# Mutations in a minibinder designed against a bacterial site-specific integrase

The target is a bacterial site-specific integrase, or possibly one domain of it.

Target sequence: MLDSFAEYLRFQNRSPATVKGYCADLIAFAAWFEQSNGDELTPQRLTPTDVREYRQFLLQRGAKPATINRHLAAIRAWIAWARANGLTDYNPTNGVKDVEQQKLAPQWLDKRQQAALLKELERDLAAARTEAAKRQAVRD

Starting binder sequence: SEEEEEEELAERFLEDLKEFMSEDELRDVEFFLDEKGISEEEFMAFIILFLSAIGRVFGENLSPKKQVEAFKYYFEKFLDFIERMKAAQ

Here is the predicted structure of the unmutated complex.
């Protein structure tokens, strides 16, 4: 049930936007599953083939890789919930990989500028992370 | 103060994100921040660092639209960096 799944996500401190998004993604998946298989979606009926077919369906409709991967993440979270609640002991999402993302930089951002920005950003992130780790390590 | 200026720039950039990104793209950003356990404060710090890097590489010539276009590309790099740091633990 989506209400129980939503509550599970809230207990894991997921943001309201994430909870809403996961539930919306599952409603879309359930509609597709019922249309494709003629049966109501349940954790016990789901197979790895169904998950791969849904991934392909989204690809064929032109969904972006990040969006497809978000949908897959919602399915994985739903199965984790189902297993945590004893509804199934099988994980039909094992071995179903995300769609690889080959994002292109904006055309106006040339390769030298791309490398310069990456270098500056990674340097600053590493420095910020190191300072935070030092402060965290000081406990007594 | 410089801290107040950085915070104002970051808040304006948040408005630029809302203007130049779709609702699905904004939802993707929120999803991945939550998935990686990145707080709002950490995200704002990333925005400040990103805008500082933009300034160092381009100066003050980049339009808000181009800044958002670059942000979308480098947000993925930010997520990859966090993944590598977690793997090194």
């Amino acid at each position: 049930m989506l209400d129980s799944f939503a509550e599970y996500l809230r207990f894991q401190n997921r943001s309201p936007a994430t909870v809403k998004g996961y539930c919306a993604d599952l409603i879309a998946f359930a509609a597709w599953f019922e249309q494709s298989n003629g049966d109501e979606l349940t954790p016990q009926r789901l197979t790895p083939t169904d998950v791969r077919e849904y991934r392909q369906f989204l690809l064929q409709r032109g969904a972006k890789p990040a969006t497809i991967n978000r949908h897959l993440a919602a399915i994985r979270a739903w199965i984790a919930w189902a297993r945590a609640n004893g509804l199934t002991d099988y994980n039909p999402t094992n071995g179903v990989k995300d769609v690889e993302q080959q994002k292109l930089a904006p055309q106006w951002l040339d390769k030298r500028q791309q490398a310069a920005l990456l270098k500056e950003l990674e340097r600053d992130l590493a420095a910020a992370r190191t300072e935070a780790a030092k402060r965290q390590a000081v406990r007594d | 103060s410089e801290e107040e200026e950085e915070e104002e720039l970051a808040e304006r950039f948040l408005e630029d994100l809302k203007e130049f990104m779709s609702e699905d793209e904004l939802r993707d950003v929120e999803f991945f921040l939550d998935e990686k356990g990145i707080s709002e404060e950490e995200f704002m710090a990333f925005i400040i660092l990103f805008l500082s890097a933009i300034g160092r590489v381009f100066g003050e010539n980049l339009s808000p639209k181009k800044q958002v276009e670059a942000f979308k590309y480098y947000f993925e790099k930010f997520l990859d960096f966090i993944e590598r740091m977690k793997a090194a633990q």

All structures and changes in binding described here are computed predictions, not measurements.

## The binder's helical framework

Design 1 carries Ala53 to Trp, Arg56 to His and Phe58 to Tyr, all in binder helix 3. It is a poorer predicted binder than the starting sequence, which serves as the reference. Neither molecule can be placed reliably on the target, so there are no contacts to explain the decline.

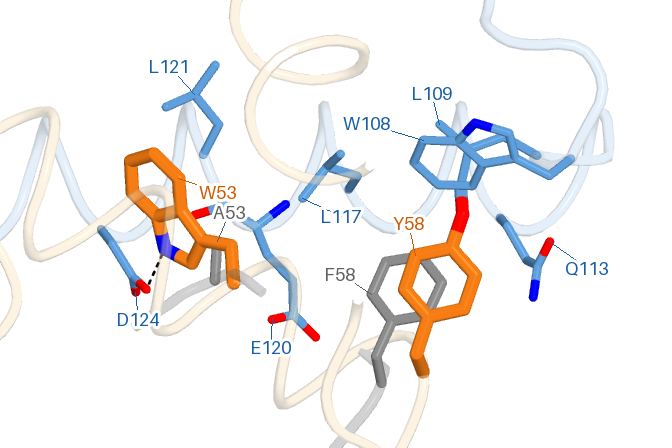
Phe58 to Tyr and Ala53 to Trp are shown with target Trp108, Leu117 and Glu120, with old side chains in gray, new ones in orange and target residues in blue. These views use one predicted model apiece and draw its polar contacts as dashes; the description keeps to bonds found in a majority of the models.

Design 2 combines Phe50 to Met in helix 3 with Glu76 to Ser in helix 4, and is neither a better nor a poorer predicted binder. An aromatic ring gives way to a flexible chain and a negative charge is removed, but the binding mode stays uncertain.

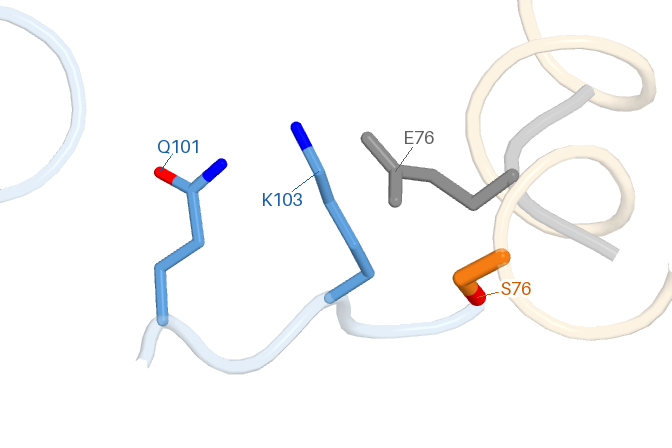
Glu76 to Ser is shown with target Gln101 and Lys103.

With Arg56 to Gln in helix 3 and Lys66 to Arg in helix 4, design 3 is a comparable predicted binder to the reference. The first mutation removes a positive charge and the second preserves one. Neither side chain can be assigned a target partner.

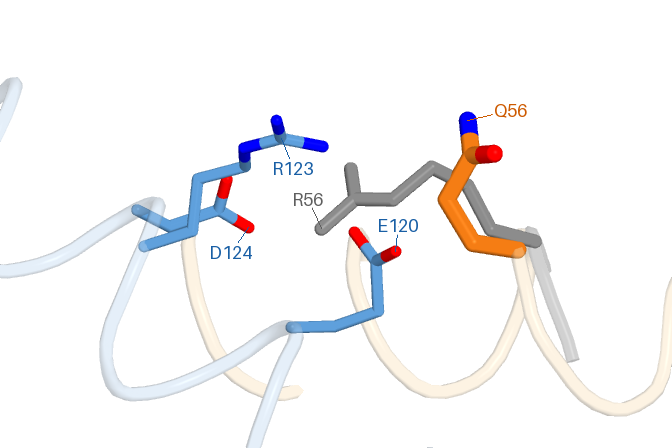
Arg56 to Gln is shown with target Glu120, Arg123 and Asp124.

Phe46 to Leu in helix 3 and Tyr74 to Leu in helix 4 leave design 4 about level as a predicted binder. Two rings become smaller aliphatic groups, and the position of the binder on the target remains unresolved.

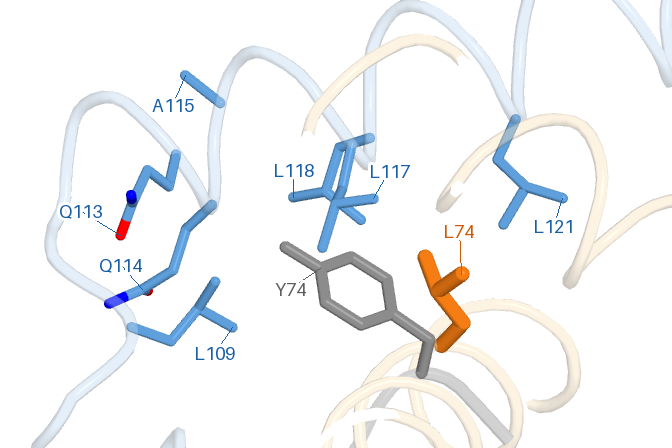
Tyr74 to Leu is shown with target Leu109, Gln114, Leu117 and Leu118.

Design 5 brings together Phe46 to Gln, Val57 to Met in helix 3, and Tyr74 to Thr. It is a similar predicted binder to the reference. The same two rings now become polar groups, but without a defined complex, this tolerance says little about their value at an interface.

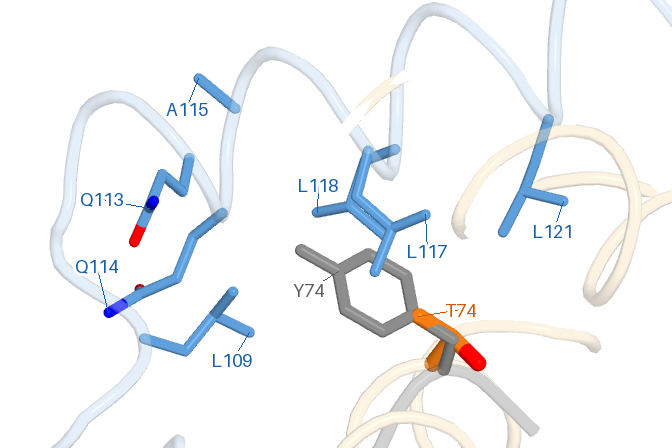
Tyr74 to Thr is shown with target Gln114, Leu117 and Leu121.

In design 6, Asp24 to Asn and Phe31 to Lys in helix 2 accompany Tyr74 to His, giving a poorer predicted binder. The set makes the binder more positive and less hydrophobic. No dependable complex is available to show which mutation matters.

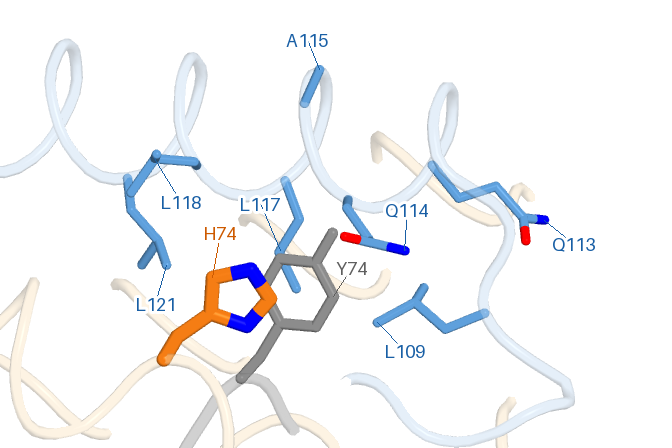
Tyr74 to His is shown with target Leu109, Gln114 and Leu118.

Phe58 to Gln in helix 3 and Ala70 to Asn in helix 4 make design 7 a poorer predicted binder. Both put an amide in place of a nonpolar side chain. The docking is too uncertain to tie the result to a contact.

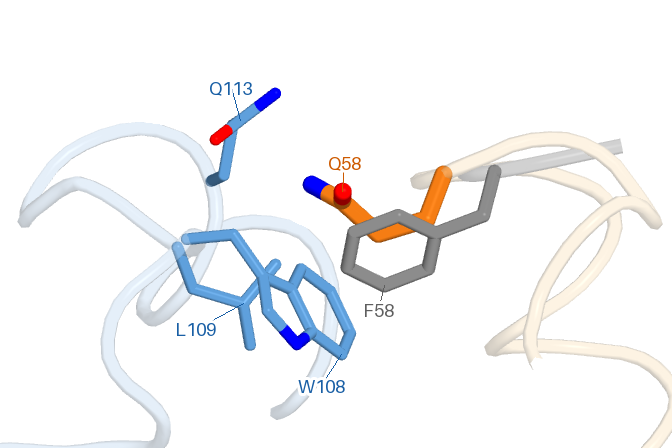
Phe58 to Gln is shown with target Trp108, Leu109 and Gln113, with the old binder superimposed on the new pose.

Design 8 reverses two charges in helix 2 through Arg27 to Glu and Glu35 to Lys, and is an essentially unchanged predicted binder. Net charge is conserved and no clear binding mode emerges. The starting sequence remains the reference.

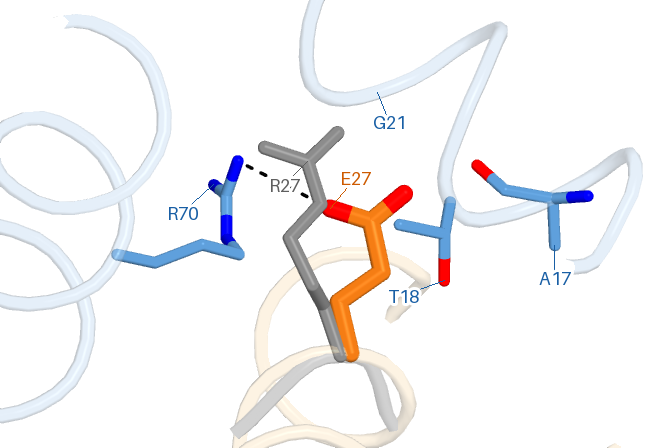
Arg27 to Glu is shown with target Ala17, Thr18, Gly21 and Arg70, with the old binder overlaid on the new pose.

## Helix 3 and the target's C-terminal helix

Design 9 has the single mutation Val57 to Asn and is a better predicted binder. The complex is now well enough defined to read, and Asn57, in binder helix 3, forms a hydrogen bond with target Glu120. An amide can donate such a bond to a carboxylate, which neither valine nor the methionine of design 5 can do. This may help fix the binder in one orientation. Design 9 becomes the reference.

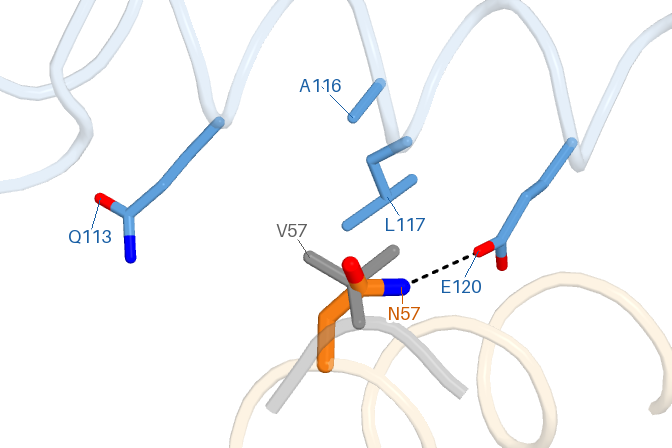
Val57 to Asn is shown with target Gln113, Leu117 and Glu120.

## Helix 2 and the rest of the binder surface

Design 10 pairs Phe31 to Leu in helix 2 with Gln89 to Lys at the C-terminus, and is a poorer predicted binder. In the reference, Phe31 rests against target Tyr22, Arg70 and Ala73, while Gln89 only grazes target Arg129. After the mutations, the binder no longer has a reliable placement. Loss of the ring is a plausible cause, since leucine offers a smaller surface, and design 6 also declines with this ring removed. A new positive charge near target Arg129 could contribute as well. Neither mutation is kept.

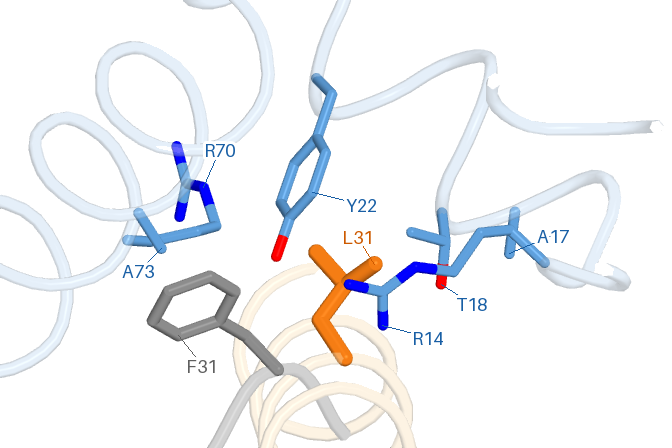
Phe31 to Leu is shown with target Tyr22, Arg70 and Ala73.

Phe32 to Tyr in helix 2 and Lys77 to Phe in helix 4 make design 11 a far better predicted binder. Tyr32 keeps the old ring's contact with target Ala66 and adds a hydrogen bond to that residue's backbone. Where Lys77 touches only target Leu118, Phe77 also reaches Glu122 and Leu125, and a ring probably suits this leucine-rich surface better than a charged amine.

Nearby, binder Phe50 replaces Phe46 against target Leu121, and binder Arg56 approaches the similarly charged target Arg123. The gain cannot be divided between the two mutations, and both pass into the new reference.

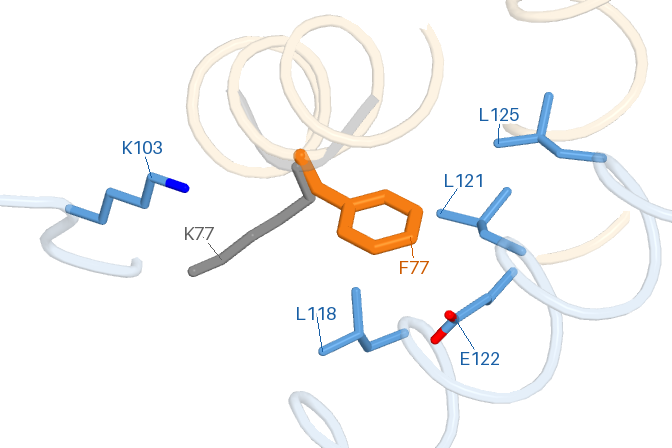
Lys77 to Phe is shown with target Leu118, Glu122 and Leu125.

Glu7 to Leu, in helix 1, gives design 12, an equivalent predicted binder to the reference. Neither side chain touches the target consistently, which probably explains why exchanging a charge for a hydrophobic group matters so little. Glu7 is retained.

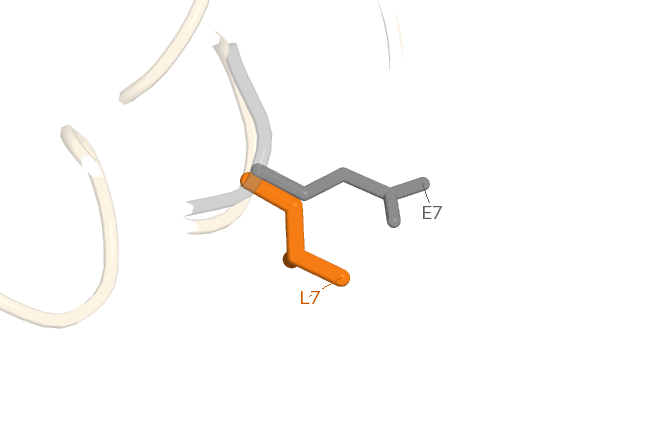
Glu7 to Leu is shown, with no target residue near enough to draw.

Design 13 introduces Asp34 to Glu in helix 2 and Phe81 to Trp in helix 4, and is a better predicted binder. Asp34 already forms a salt bridge with target Arg14 and both touches and hydrogen bonds to target Thr18. Glu34 preserves these interactions and adds hydrogen bonds to the side chain and backbone of target Ser15. Its extra methylene appears to carry the carboxylate further into this polar site.

Trp81 keeps the phenylalanine's contacts with target Leu125 and Arg129 but not Ala126, and binder Glu42 loses a salt bridge to target Arg129. The new hydrogen bonds are the most visible gain, although neither mutation is tested alone. This design becomes the reference.

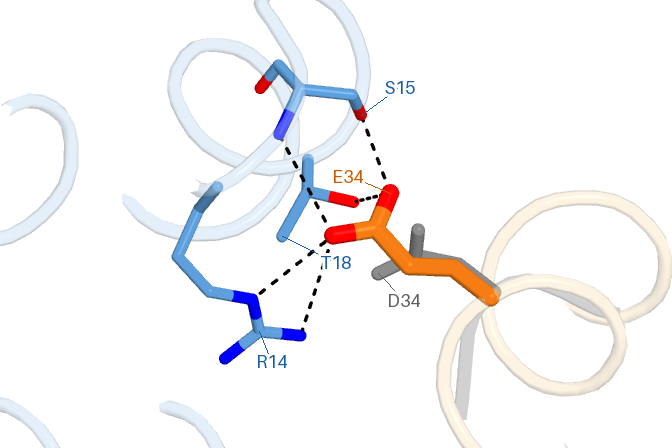
Asp34 to Glu is shown with target Arg14, Ser15 and Thr18.

## Helices 3 and 4 along the target's leucine-rich face

With Ala53 to Val, design 14 is a comparable predicted binder. Ala53 touches only target Leu117, whereas the branched valine extends to Glu120 and Leu121. Binder Tyr73 also picks up target Pro106. These added contacts bring no clear benefit by themselves, and the reference stands.

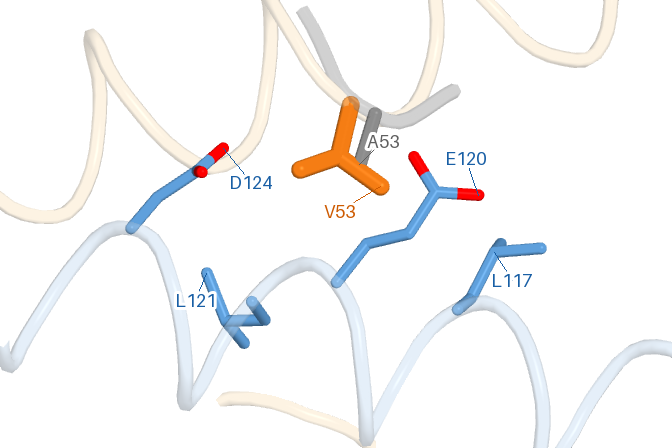
Ala53 to Val is shown with target Leu117, Glu120 and Leu121.

Design 15 carries Tyr73 to Ile and Tyr74 to Met in helix 4, and is a far poorer predicted binder. Tyr73 lies along target Lys103, Leu104 and Ala105, and both touches and hydrogen bonds to target Gln114. Ile73 retains only the packing against Ala105 and Gln114. Tyr74 spans target Leu109, Gln114, Leu117, Leu118 and Leu121, with a hydrogen bond to the Gln114 backbone. Met74 keeps just the last three leucines.

Binder Phe77 shifts from target Lys103 toward Leu121 and Glu122, and binder Phe58 gains target Leu117, without making up the loss. The tyrosines seem to tie the target's loop to its adjoining helix, using both ring and hydroxyl, though their separate roles are unresolved. The milder results of replacing Tyr74 in designs 4 to 6 may reflect the absence of a settled interface to disrupt. Both tyrosines stay.

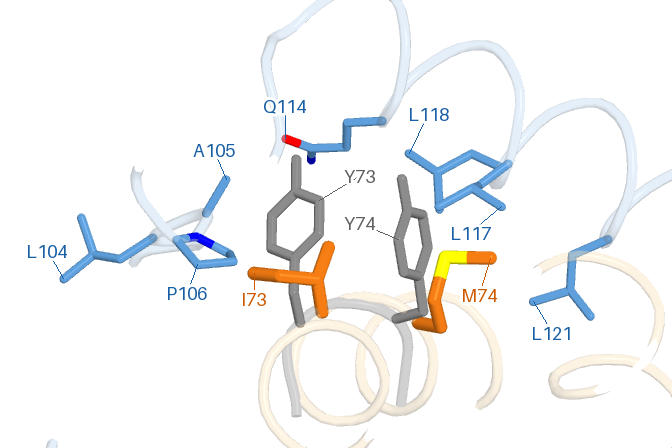
Tyr73 to Ile and Tyr74 to Met are shown with target Leu104, Ala105, Gln114, Leu117 and Leu118.

## Contacts around target Arg70, Leu121 and Trp108

Arg27 to Phe in helix 2 leaves design 16 about level as a predicted binder. Arg27 forms a salt bridge with target Asp25 and a hydrogen bond to the target Gly21 backbone, but lies against the like-charged target Arg70. Phe27 gives up both the polar bonds and the repulsion, and covers target Ala17, Thr18, Gly21 and Arg70.

Binder Asp24, Asp28 and Phe31 lose contact with target Thr67, Ala66 and Ala73, respectively. Binder Asp24 also nears target Asp25, and binder Tyr73 gains target Pro106. Gains and losses appear to cancel, and the reference is unchanged.

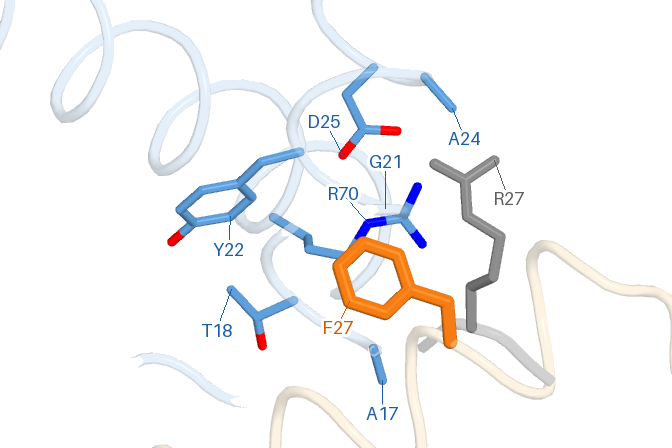
Arg27 to Phe is shown with target Ala17, Gly21, Asp25 and Arg70.

Design 17 combines Arg27 to Phe, Ala45 to Glu in helix 3, and Ala53 to Val. It is a better predicted binder. Phe27 and Val53 make the same contacts as in their single mutants. Glu45 just brushes target Ala128, where alanine has no lasting contact. Among other shifts, binder Trp81 gains target Glu122, and binder Glu34 packs less closely with target Thr18.

Phe27 and Val53 are each neutral alone, so small benefits may add up, or Glu45 may help in a way its slight contact does not reveal. All three mutations enter the new reference.

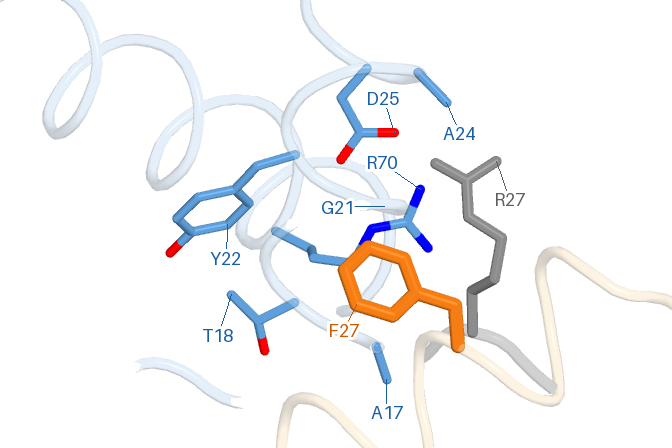
Arg27 to Phe is shown with target Ala17, Thr18, Gly21 and Arg70.

Glu69 to Asp and Phe78 to Tyr, both in helix 4, yield design 18, a similar predicted binder. The shorter Asp69 still touches target Pro106 but loses the glutamate's hydrogen bond to target Trp108. Tyr78 rests on target Leu125 as phenylalanine does, with no new target partner for its hydroxyl. The lost bond seems to cost little in this pairing, and neither mutation is carried forward.

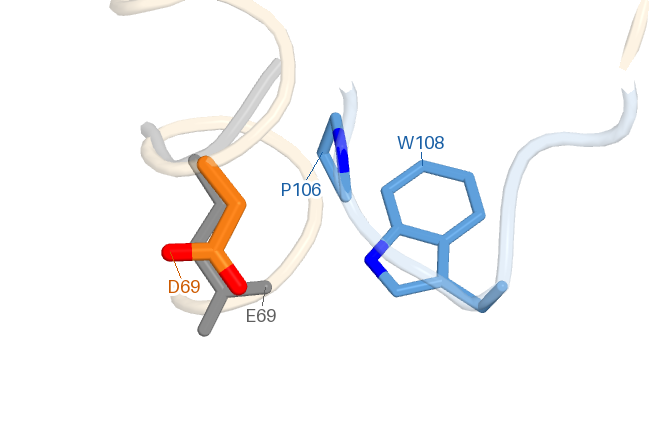
Glu69 to Asp is shown with target Pro106 and Trp108.

Design 19 has only Asp24 to Asn, in helix 2, and is a poorer predicted binder. Asp24 makes a salt bridge and a backbone hydrogen bond with target Arg70, despite sitting near target Asp25. Asn24 keeps the backbone bond but turns the salt bridge into an ordinary hydrogen bond. Binder Phe27 also loses target Ala17, and binder Trp81 loses target Glu122. Attraction to the arginine apparently outweighs repulsion from the aspartate, and Asp24 is retained.

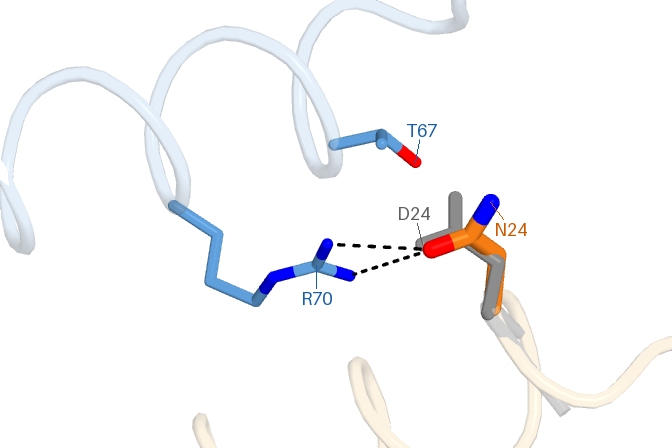
Asp24 to Asn is shown with target Thr67 and Arg70.

## The complete interface

Design 17 is the best overall, a far better predicted binder than the starting sequence, with a confidently modelled interface. It carries Arg27 to Phe, Phe32 to Tyr, Asp34 to Glu, Ala45 to Glu, Ala53 to Val, Val57 to Asn, Lys77 to Phe and Phe81 to Trp.

Final binder sequence: SEEEEEEELAERFLEDLKEFMSEDELFDVEFYLEEKGISEEEFMEFIILFLSVIGRNFGENLSPKKQVEAFKYYFEFFLDWIERMKAAQ

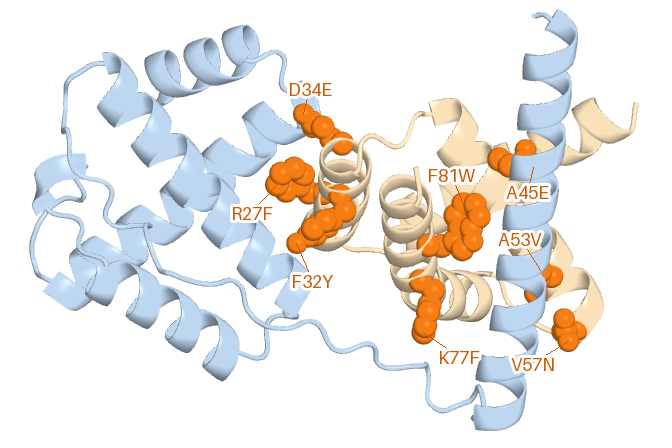
The whole final complex is shown with the target in pale blue, the binder in pale orange and side chains that differ from the start as orange spheres.

Along the target's C-terminal helix and the loop before it, the predictions favor broad hydrophobic coverage with well-placed polar groups. Binder Tyr73 and Tyr74 span the loop and target Gln114, while rings at binder positions 77, 78 and 81 cover target Leu118 and Leu125. Binder Val53 meets target Leu117 and Leu121, and binder Phe58 lies against target Trp108. Target Glu120 is best served by a hydrogen bond donor at binder position 57, with binder Arg56 supplying a salt bridge.

From binder helix 2, the predictions favor acids facing the target's arginines: Asp24 and Asp28 at target Arg70, and Glu34 at target Arg14 and Ser15. Aromatic residues at binder positions 27, 31 and 32 fill the neighboring surface, with the Tyr32 hydroxyl reaching the target backbone. Support for Phe27, Tyr32, Glu34, Val53, Phe77 and Trp81 comes from combined mutations only.

The predictions argue against replacing both Tyr73 and Tyr74 with aliphatic residues, neutralizing Asp24 and, less certainly, removing the ring of Phe31. They give no reason to add hydrophobic surface away from the interface, as at binder position 7.